A phenylalanine on one of the target's helices sits at the heart of this binding site, with a proline and a methionine beside it and charged side chains around the rim. The target is a glutaredoxin domain-containing protein, and we are comparing variants of an 82-residue minibinder that meets it with a sheet and the adjoining loops. Every structure and outcome here is a model's prediction, and none has been checked by experiment.

The target sequence: MNFLIYGKNNCPFCEMAKQLLTQREKSFNYLTLNEDYSLDHVQDVITAKTGVPPRTFPQILVQKGDEDYVYVGGFDQLREYMAQIAE

The starting binder: SLTMAFEKIAKKYKKYFKKANIESEDGNSEYYFLDFKNGLFVGFDFYGEAIIIEFKKVSKDSKKESMKIINEVKRALKKANQ

In silico complex, binder last:
Amino acid sequence: MNFLIYGKNNCPFCEMAKQLLTQREKSFNYLTLNEDYSLDHVQDVITAKTGVPPRTFPQILVQKGDEDYVYVGGFDQLREYMAQIAE
Amino acid sequence: SLTMAFEKIAKKYKKYFKKANIESEDGNSEYYFLDFKNGLFVGFDFYGEAIIIEFKKVSKDSKKESMKIINEVKRALKKANQ
């Protein structure tokens, strides 16, 4: 499984998300706003997945194998997701 | 309260931090942050569980000193939840 994090610079919750995944030995790709993607891009991606535009950073998705990305949410939802799969 | 428990410790050890604050991602769950001058950054959930980030290399002695403060915050947040 591989996580995808849409983040930005100067973002404490983005740093927390990376650290959580690192500590749980999960692979991830981290994208930085205006370096790797535009705001319009992440708004389109998340709206397509959820029907609702994102309001916060980070925005996190997960892929198992070659399947489509599934929306996880922000850091709080990642924390809950990681607790769930550890059981 | 959780806020009062955190703020009391943040004030007591104010000189160790660049910043100490409370944030919520989306107005739901609050997280408690300590941004240490030595390069450690810590986020606590409302249960007192902590994630520690070392933004730059921190000496053993400096980290041990920060861990005393971190553990005091963890205990205070856990007590405030009882």

At the start, the binder's Glu23, Glu25, Tyr31 and Phe33 gather around that phenylalanine, the target's Phe13. The binder's fourth strand runs along the target helix that carries Glu15, Met16 and Gln19. Each mutant is made from the best design so far and compared with it, and a substitution is carried forward only if it ranks higher.

## Mutant 1: D26H

We begin with the binder's Asp26, a loop residue that just grazes the target's Thr56. Histidine here is predicted to be very harmful, and the binder can no longer be placed with confidence. The target's Arg55 is nearby, so the lost negative charge may matter more than the light contact suggests.

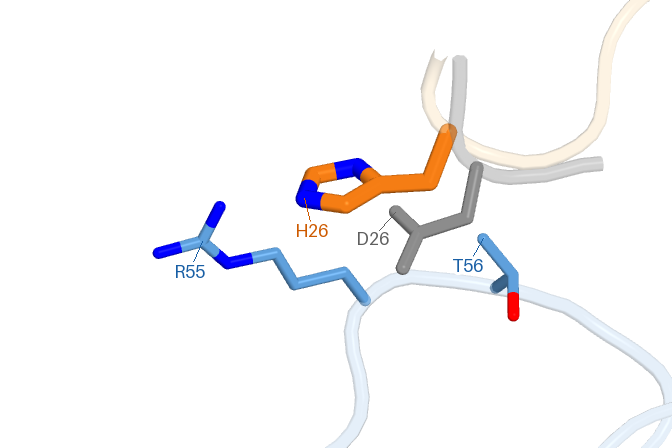
D26H, laid onto the earlier design's pose, with the old side chain in gray, the new one in orange and the target's Arg55 and Thr56 in blue. Throughout, dashed lines are the polar contacts of just the one model drawn; the discussion ignores those that don't recur across predictions.

## Mutant 2: F46E

The binder's Phe46, in another loop, has no lasting contact with the target. With glutamate in its place, the mutant ranks lower. Its docking becomes uncertain, which the contacts don't explain.

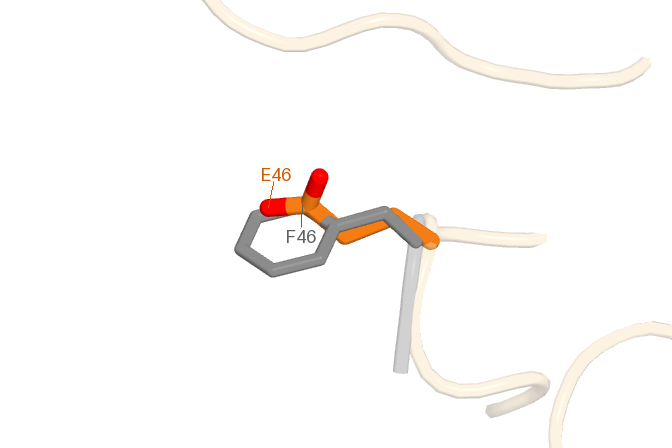
F46E, with no target residue close enough to be drawn.

## Mutant 3: I51L

On the binder's fourth strand, Ile51 rests against the target's Met16, Gln19, Leu20 and Phe75. Swapping it for its isomer leucine is computed to be strongly unfavorable, and no reliable binding mode emerges. Both residues are hydrophobic, so this patch is probably sensitive to side-chain shape.

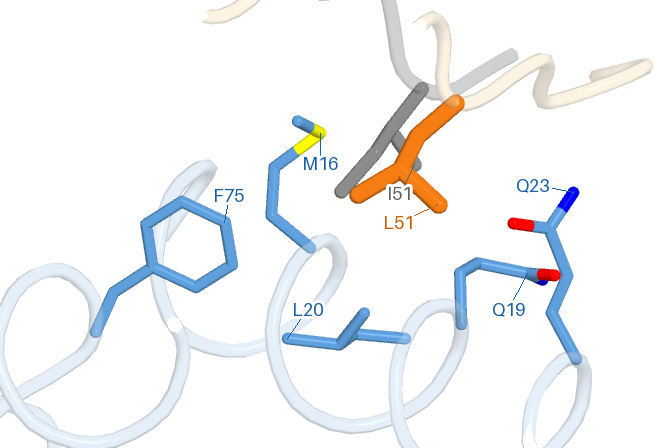
I51L among the target's Met16, Gln19, Leu20, Gln23 and Phe75.

## Mutant 4: S24I

Ser24 lies in a binder loop, brushing the target's Phe13. Isoleucine is predicted to be highly deleterious, leaving the arrangement of the complex in doubt. Perhaps a bulkier side chain disturbs the loop, where the binder's neighboring Glu25 hydrogen-bonds to the target's backbone.

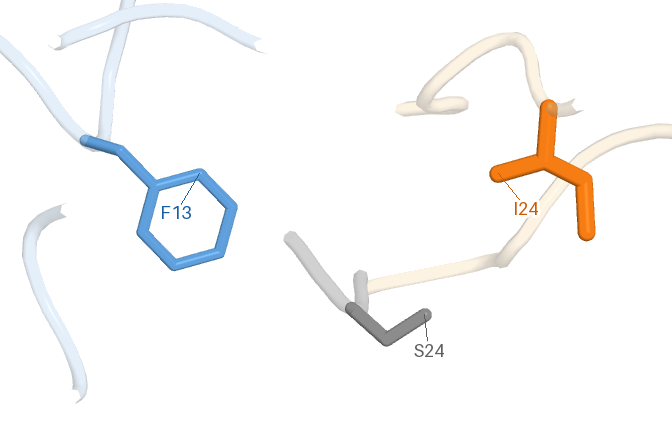
S24I beside the target's Phe13, laid onto the earlier design's pose.

## Mutant 5: F55R

Now take the binder's Phe55, a loop residue leaning on the target's Glu15, and make it arginine. This mutant ranks far higher and becomes the best design so far. The new arginine forms a salt bridge with Glu15, and elsewhere the binder's Asn28 comes to rest on the target's Asp76. The likely reason is complementary charge: a carboxylate that had only a nonpolar ring for company now has a positive partner.

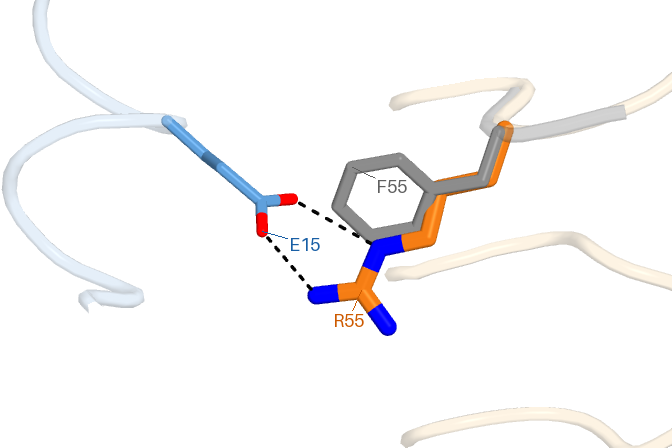
F55R with the target's Glu15.

## Mutant 6: F33V

Phe33, on the binder's second strand, lies against the target's Pro12, Phe13 and Met16. Shrinking it to valine is predicted to be very harmful. The binder finds no dependable position, presumably because valine is too short to cover the nonpolar surface that the ring spans.

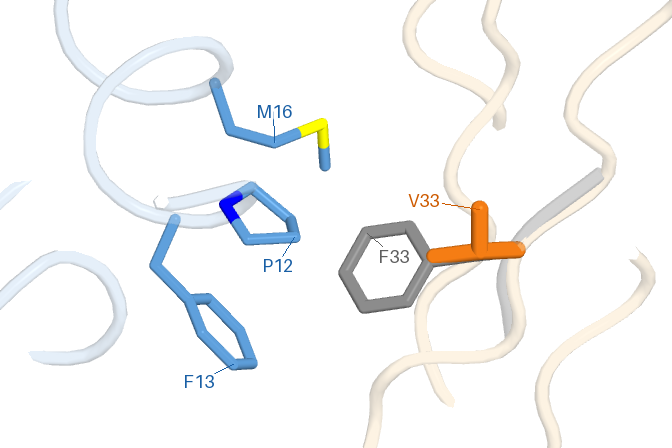
F33V, laid onto the earlier design's pose, with the target's Pro12, Phe13 and Met16.

## Mutant 7: I53K

The binder's Ile53, on the fourth strand, touches the target's Glu15, Met16 and Gln19. Lysine here ranks far lower, with no convincing model of the complex. Although Glu15 offers an opposite charge, this position seems to need compact, nonpolar packing against the helix. Isoleucine also suits a strand better than lysine does.

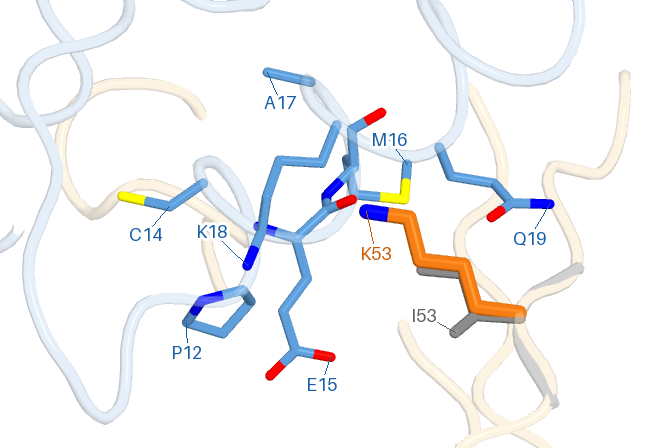
I53K, laid onto the earlier design's pose, with target residues including Glu15, Met16 and Gln19.

## Mutant 8: D26L

In the best design so far, the binder's Asp26 forms a salt bridge with the target's own Arg55 and sits against its Thr56. Leucine is computed to be strongly unfavorable, and the binder's placement turns unreliable. Both histidine and leucine remove the carboxylate, which supports the idea that this loop needs its negative charge.

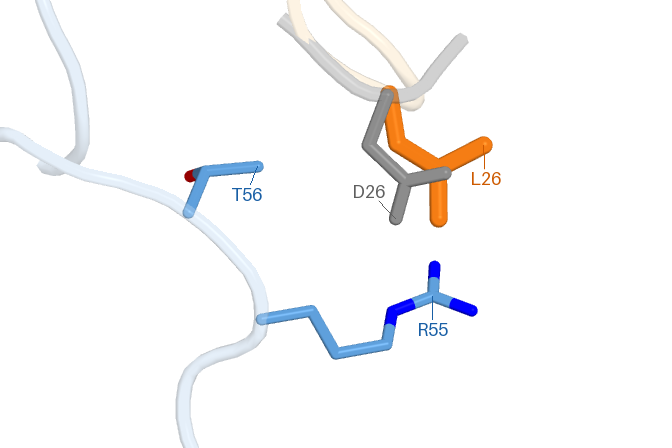
D26L near the target's Arg55 and Thr56, laid onto the earlier design's pose.

## Mutant 9: F46E

We meet F46E again, now in a binder carrying F55R, where Phe46 still has no stable partner on the target. This time the substitution is predicted to be beneficial, and it is kept. Glu46 forms a salt bridge with the target's Arg79, and the binder's Ser29 gains a backbone hydrogen bond to the target's Asp76.

Notice that the same substitution ranks lower in the starting design, and the two backgrounds differ only by F55R. One reading is that the binder's Arg55 settles the complex enough for a second charge pair to pay off. A substitution's effect can depend on the rest of the design.

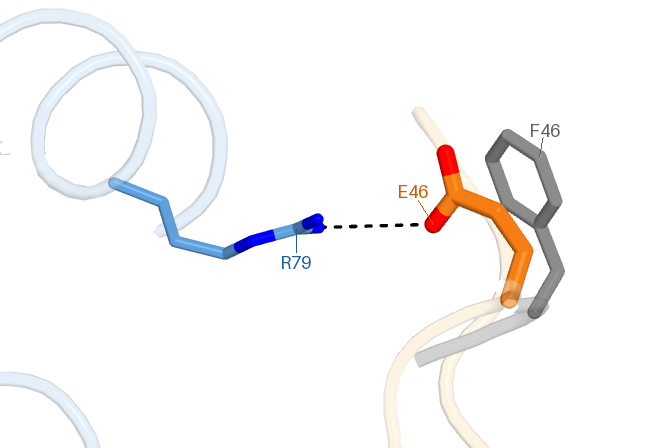
F46E with the target's Arg79.

## Mutant 10: I51Y

Here tyrosine replaces the binder's Ile51, which contacts the target's Met16, Gln19, Leu20 and Phe75. The change is predicted to be helpful, so it joins F55R and F46E. Tyr51 keeps the same partners, and its broad ring may fit them better than either isoleucine or leucine.

Other contacts shift as well. The binder's Glu49 gains a salt bridge with the target's Arg24, which could contribute to the gain. Against that, the binder's Asn28 lets go of the target's Asp76 and Gln77, its Ser29 loses the bond to Asp76, and its Glu25 ends up near the like charge of Asp76.

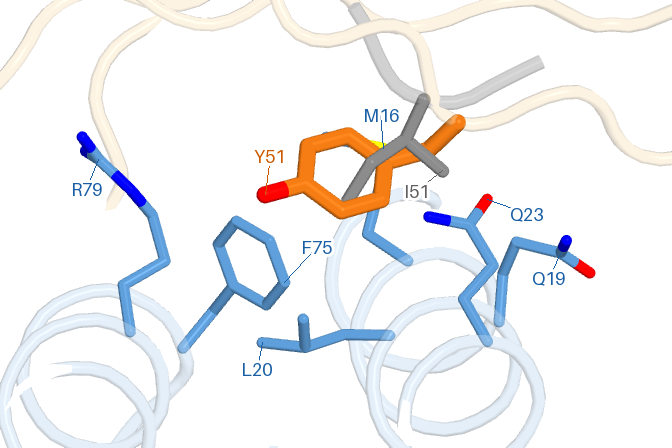
I51Y among the target's Met16, Gln19, Leu20, Gln23, Phe75 and Arg79.

## Mutant 11: E46W

The binder's Glu46, paired with the target's Arg79, becomes tryptophan. The mutant ranks lower, and glutamate stays. Tryptophan does lie against Arg79, as aromatic rings often do with arginine, but that contact appears to be worth less than the salt bridge.

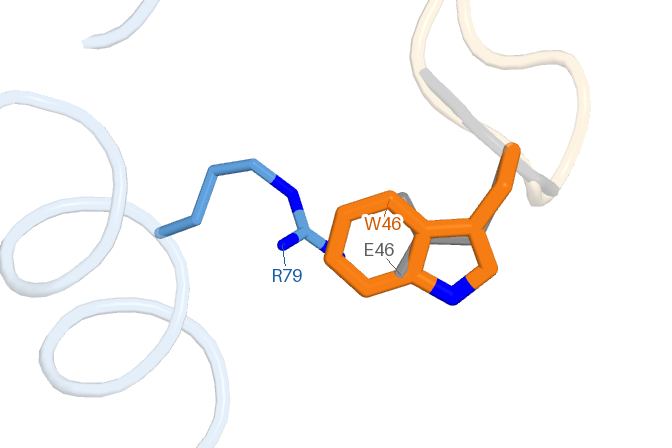
E46W beside the target's Arg79.

## Mutant 12: E49L

On the binder's fourth strand, Glu49 hydrogen-bonds to the target's Gln23 and pairs with its Arg24. A leucine there is computed to be unfavorable. It makes no persistent contact with the target, so the cost probably comes from giving up those polar interactions with nothing in return.

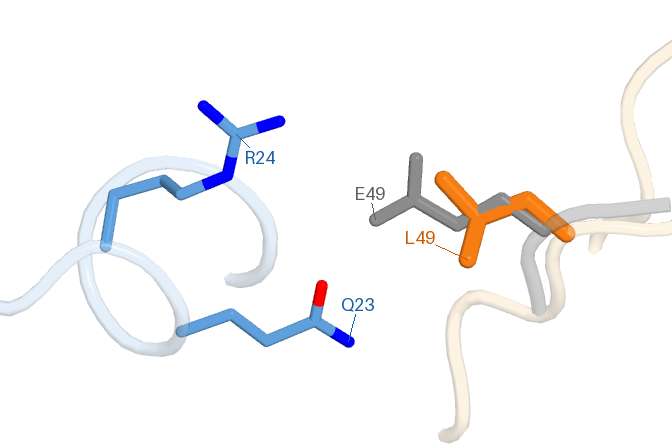
E49L with the target's Gln23 and Arg24.

## Mutant 13: F33K

We return to the binder's Phe33, over the target's Pro12, Phe13 and Met16, and put in lysine. This is predicted to be highly deleterious, and no trustworthy pose results. Lysine has the length that valine lacks, but it brings a charge to a nonpolar patch. Together, the two mutants suggest a need for a large hydrophobic face.

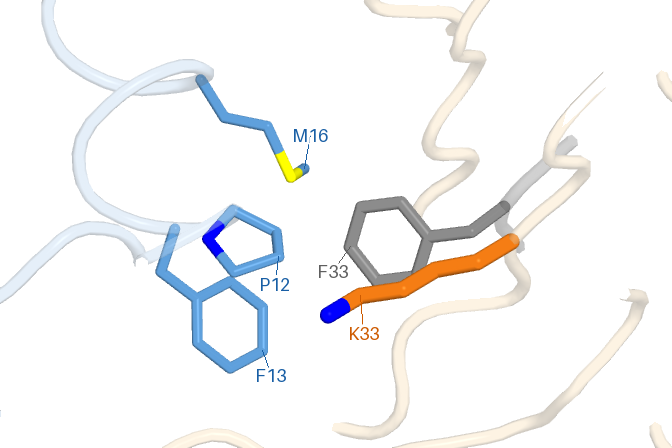
F33K with the target's Pro12, Phe13 and Met16.

## Mutant 14: F41V

Phe41, on the binder's third strand, covers the target's Pro12. With valine instead, the design ranks far lower. Val41 no longer holds contact with the target, the binder's Ile53 slips off the target's Gln19, and the binder's Arg55 loses its salt bridge to Glu15. The ring may therefore both cap the proline and brace the neighboring part of the interface.

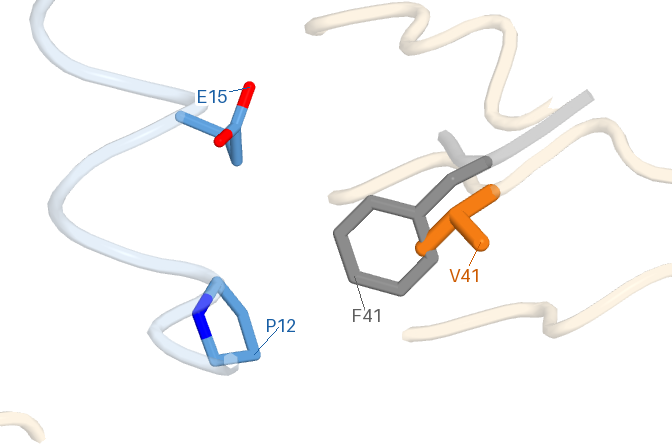
F41V near the target's Pro12 and Glu15.

## Mutant 15: R55Y

The binder's Arg55, salt-bridged to the target's Glu15, is changed to tyrosine. The substitution is predicted to be very harmful. Tyr55 finds no steady partner, while the binder's Glu23 leaves the target's Phe13 and its Glu49 parts from the target's Arg24. Phenylalanine and tyrosine both fall well short of arginine, which points to positive charge as the useful feature.

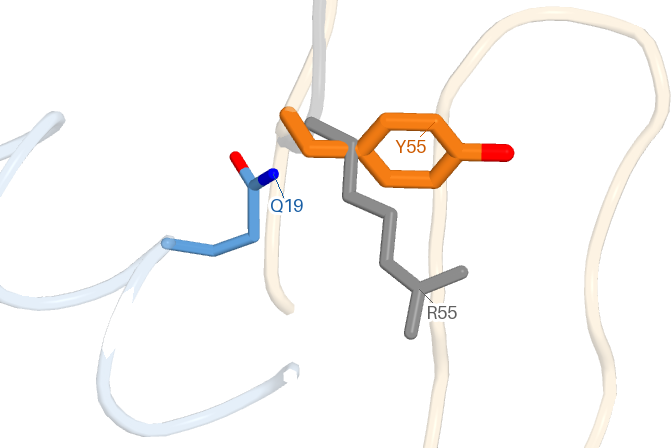
R55Y, with the old binder laid onto the new pose and the target's Gln19 drawn.

## Mutant 16: S24M

Methionine now replaces the binder's Ser24, which only skims the target's Phe13. This is computed to be unfavorable. Met24 makes no better contact with Phe13, and the binder's Glu25 shifts, resting on the target's Asp76 but losing its hydrogen bond to that residue's backbone and its contact with Gly74. New hydrogen bonds from the binder's Ser29 to Asp76 apparently don't compensate. As with isoleucine, extra bulk seems to unsettle the loop.

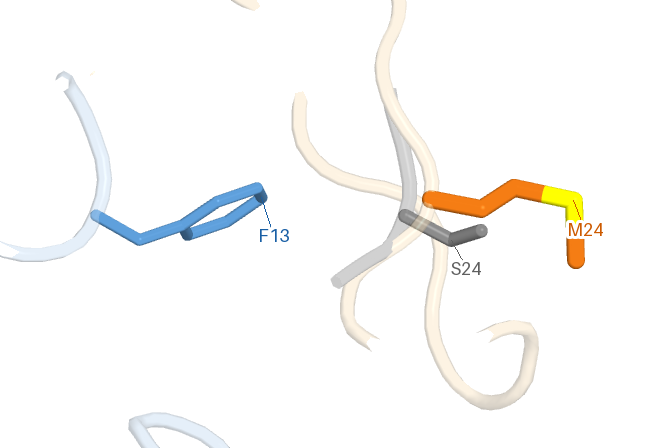
S24M beside the target's Phe13.

## Mutant 17: I52L

The binder's Ile52, on the fourth strand, makes only glancing contact with the target's Gln19 and Gln23. Leucine is predicted to be neutral and is not carried forward. Leu52 still grazes Gln19, while the binder's Ala50 gains a backbone hydrogen bond to Gln23 and its Ile53 meets the target's Met16. Side chains alternate sides along a strand, so this one probably points mostly away from the target, which would explain why it tolerates a swap that position 51 does not.

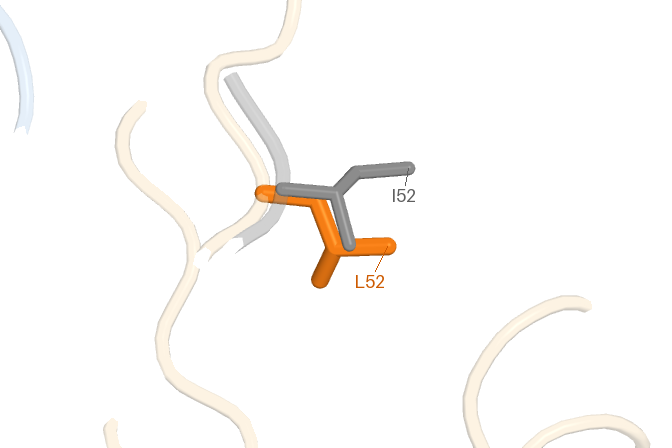
I52L, with no target residue near enough to be drawn.

## What this target wants

The best design overall is mutant 10, which carries F46E/I51Y/F55R. It ranks far higher than the start, and its interface is predicted with confidence.

Its sequence: SLTMAFEKIAKKYKKYFKKANIESEDGNSEYYFLDFKNGLFVGFDEYGEAYIIERKKVSKDSKKESMKIINEVKRALKKANQ

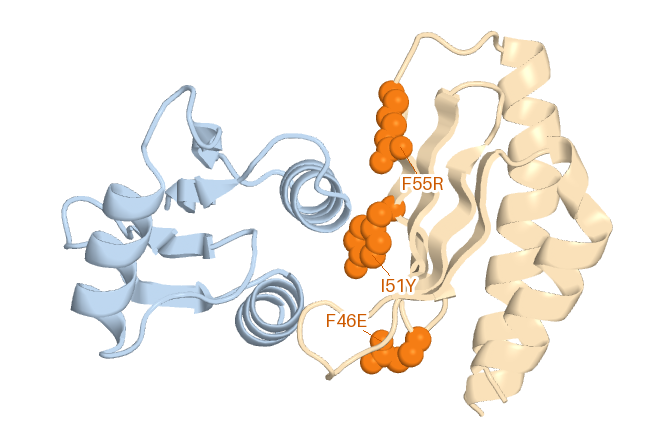
The whole final complex, with the target in pale blue, the binder in pale orange and the side chains of F46E/I51Y/F55R as orange spheres.

At the center, the predictions favor large, mostly aromatic side chains. The binder's Phe33 covers the target's Pro12, Phe13 and Met16, its Phe41 caps Pro12, and its Tyr51 lies across Met16, Gln19, Leu20 and Phe75. A nonpolar Ile53 is preferred to lysine alongside them. The binder's Tyr31 and Glu25 also contact Phe13 and supply hydrogen bonds, though no mutant tests them.

Around the rim, the predictions favor opposite charges. That means arginine at binder position 55 for the target's Glu15, aspartate at 26 for the target's Arg55, and glutamate at 49 for its Arg24. Glutamate at 46 joins the binder's Asp45 at the target's Arg79, but is computed to help only with F55R in place.

They disfavor shrinking the central rings, putting lysine into the packed core, trading the rim's salt bridges for hydrophobic contacts, and adding bulk at the binder's Ser24. Even a conservative swap needs care: leucine for isoleucine is predicted to be harmless at binder position 52, yet very harmful next door at 51, where the side chain lies directly against the target.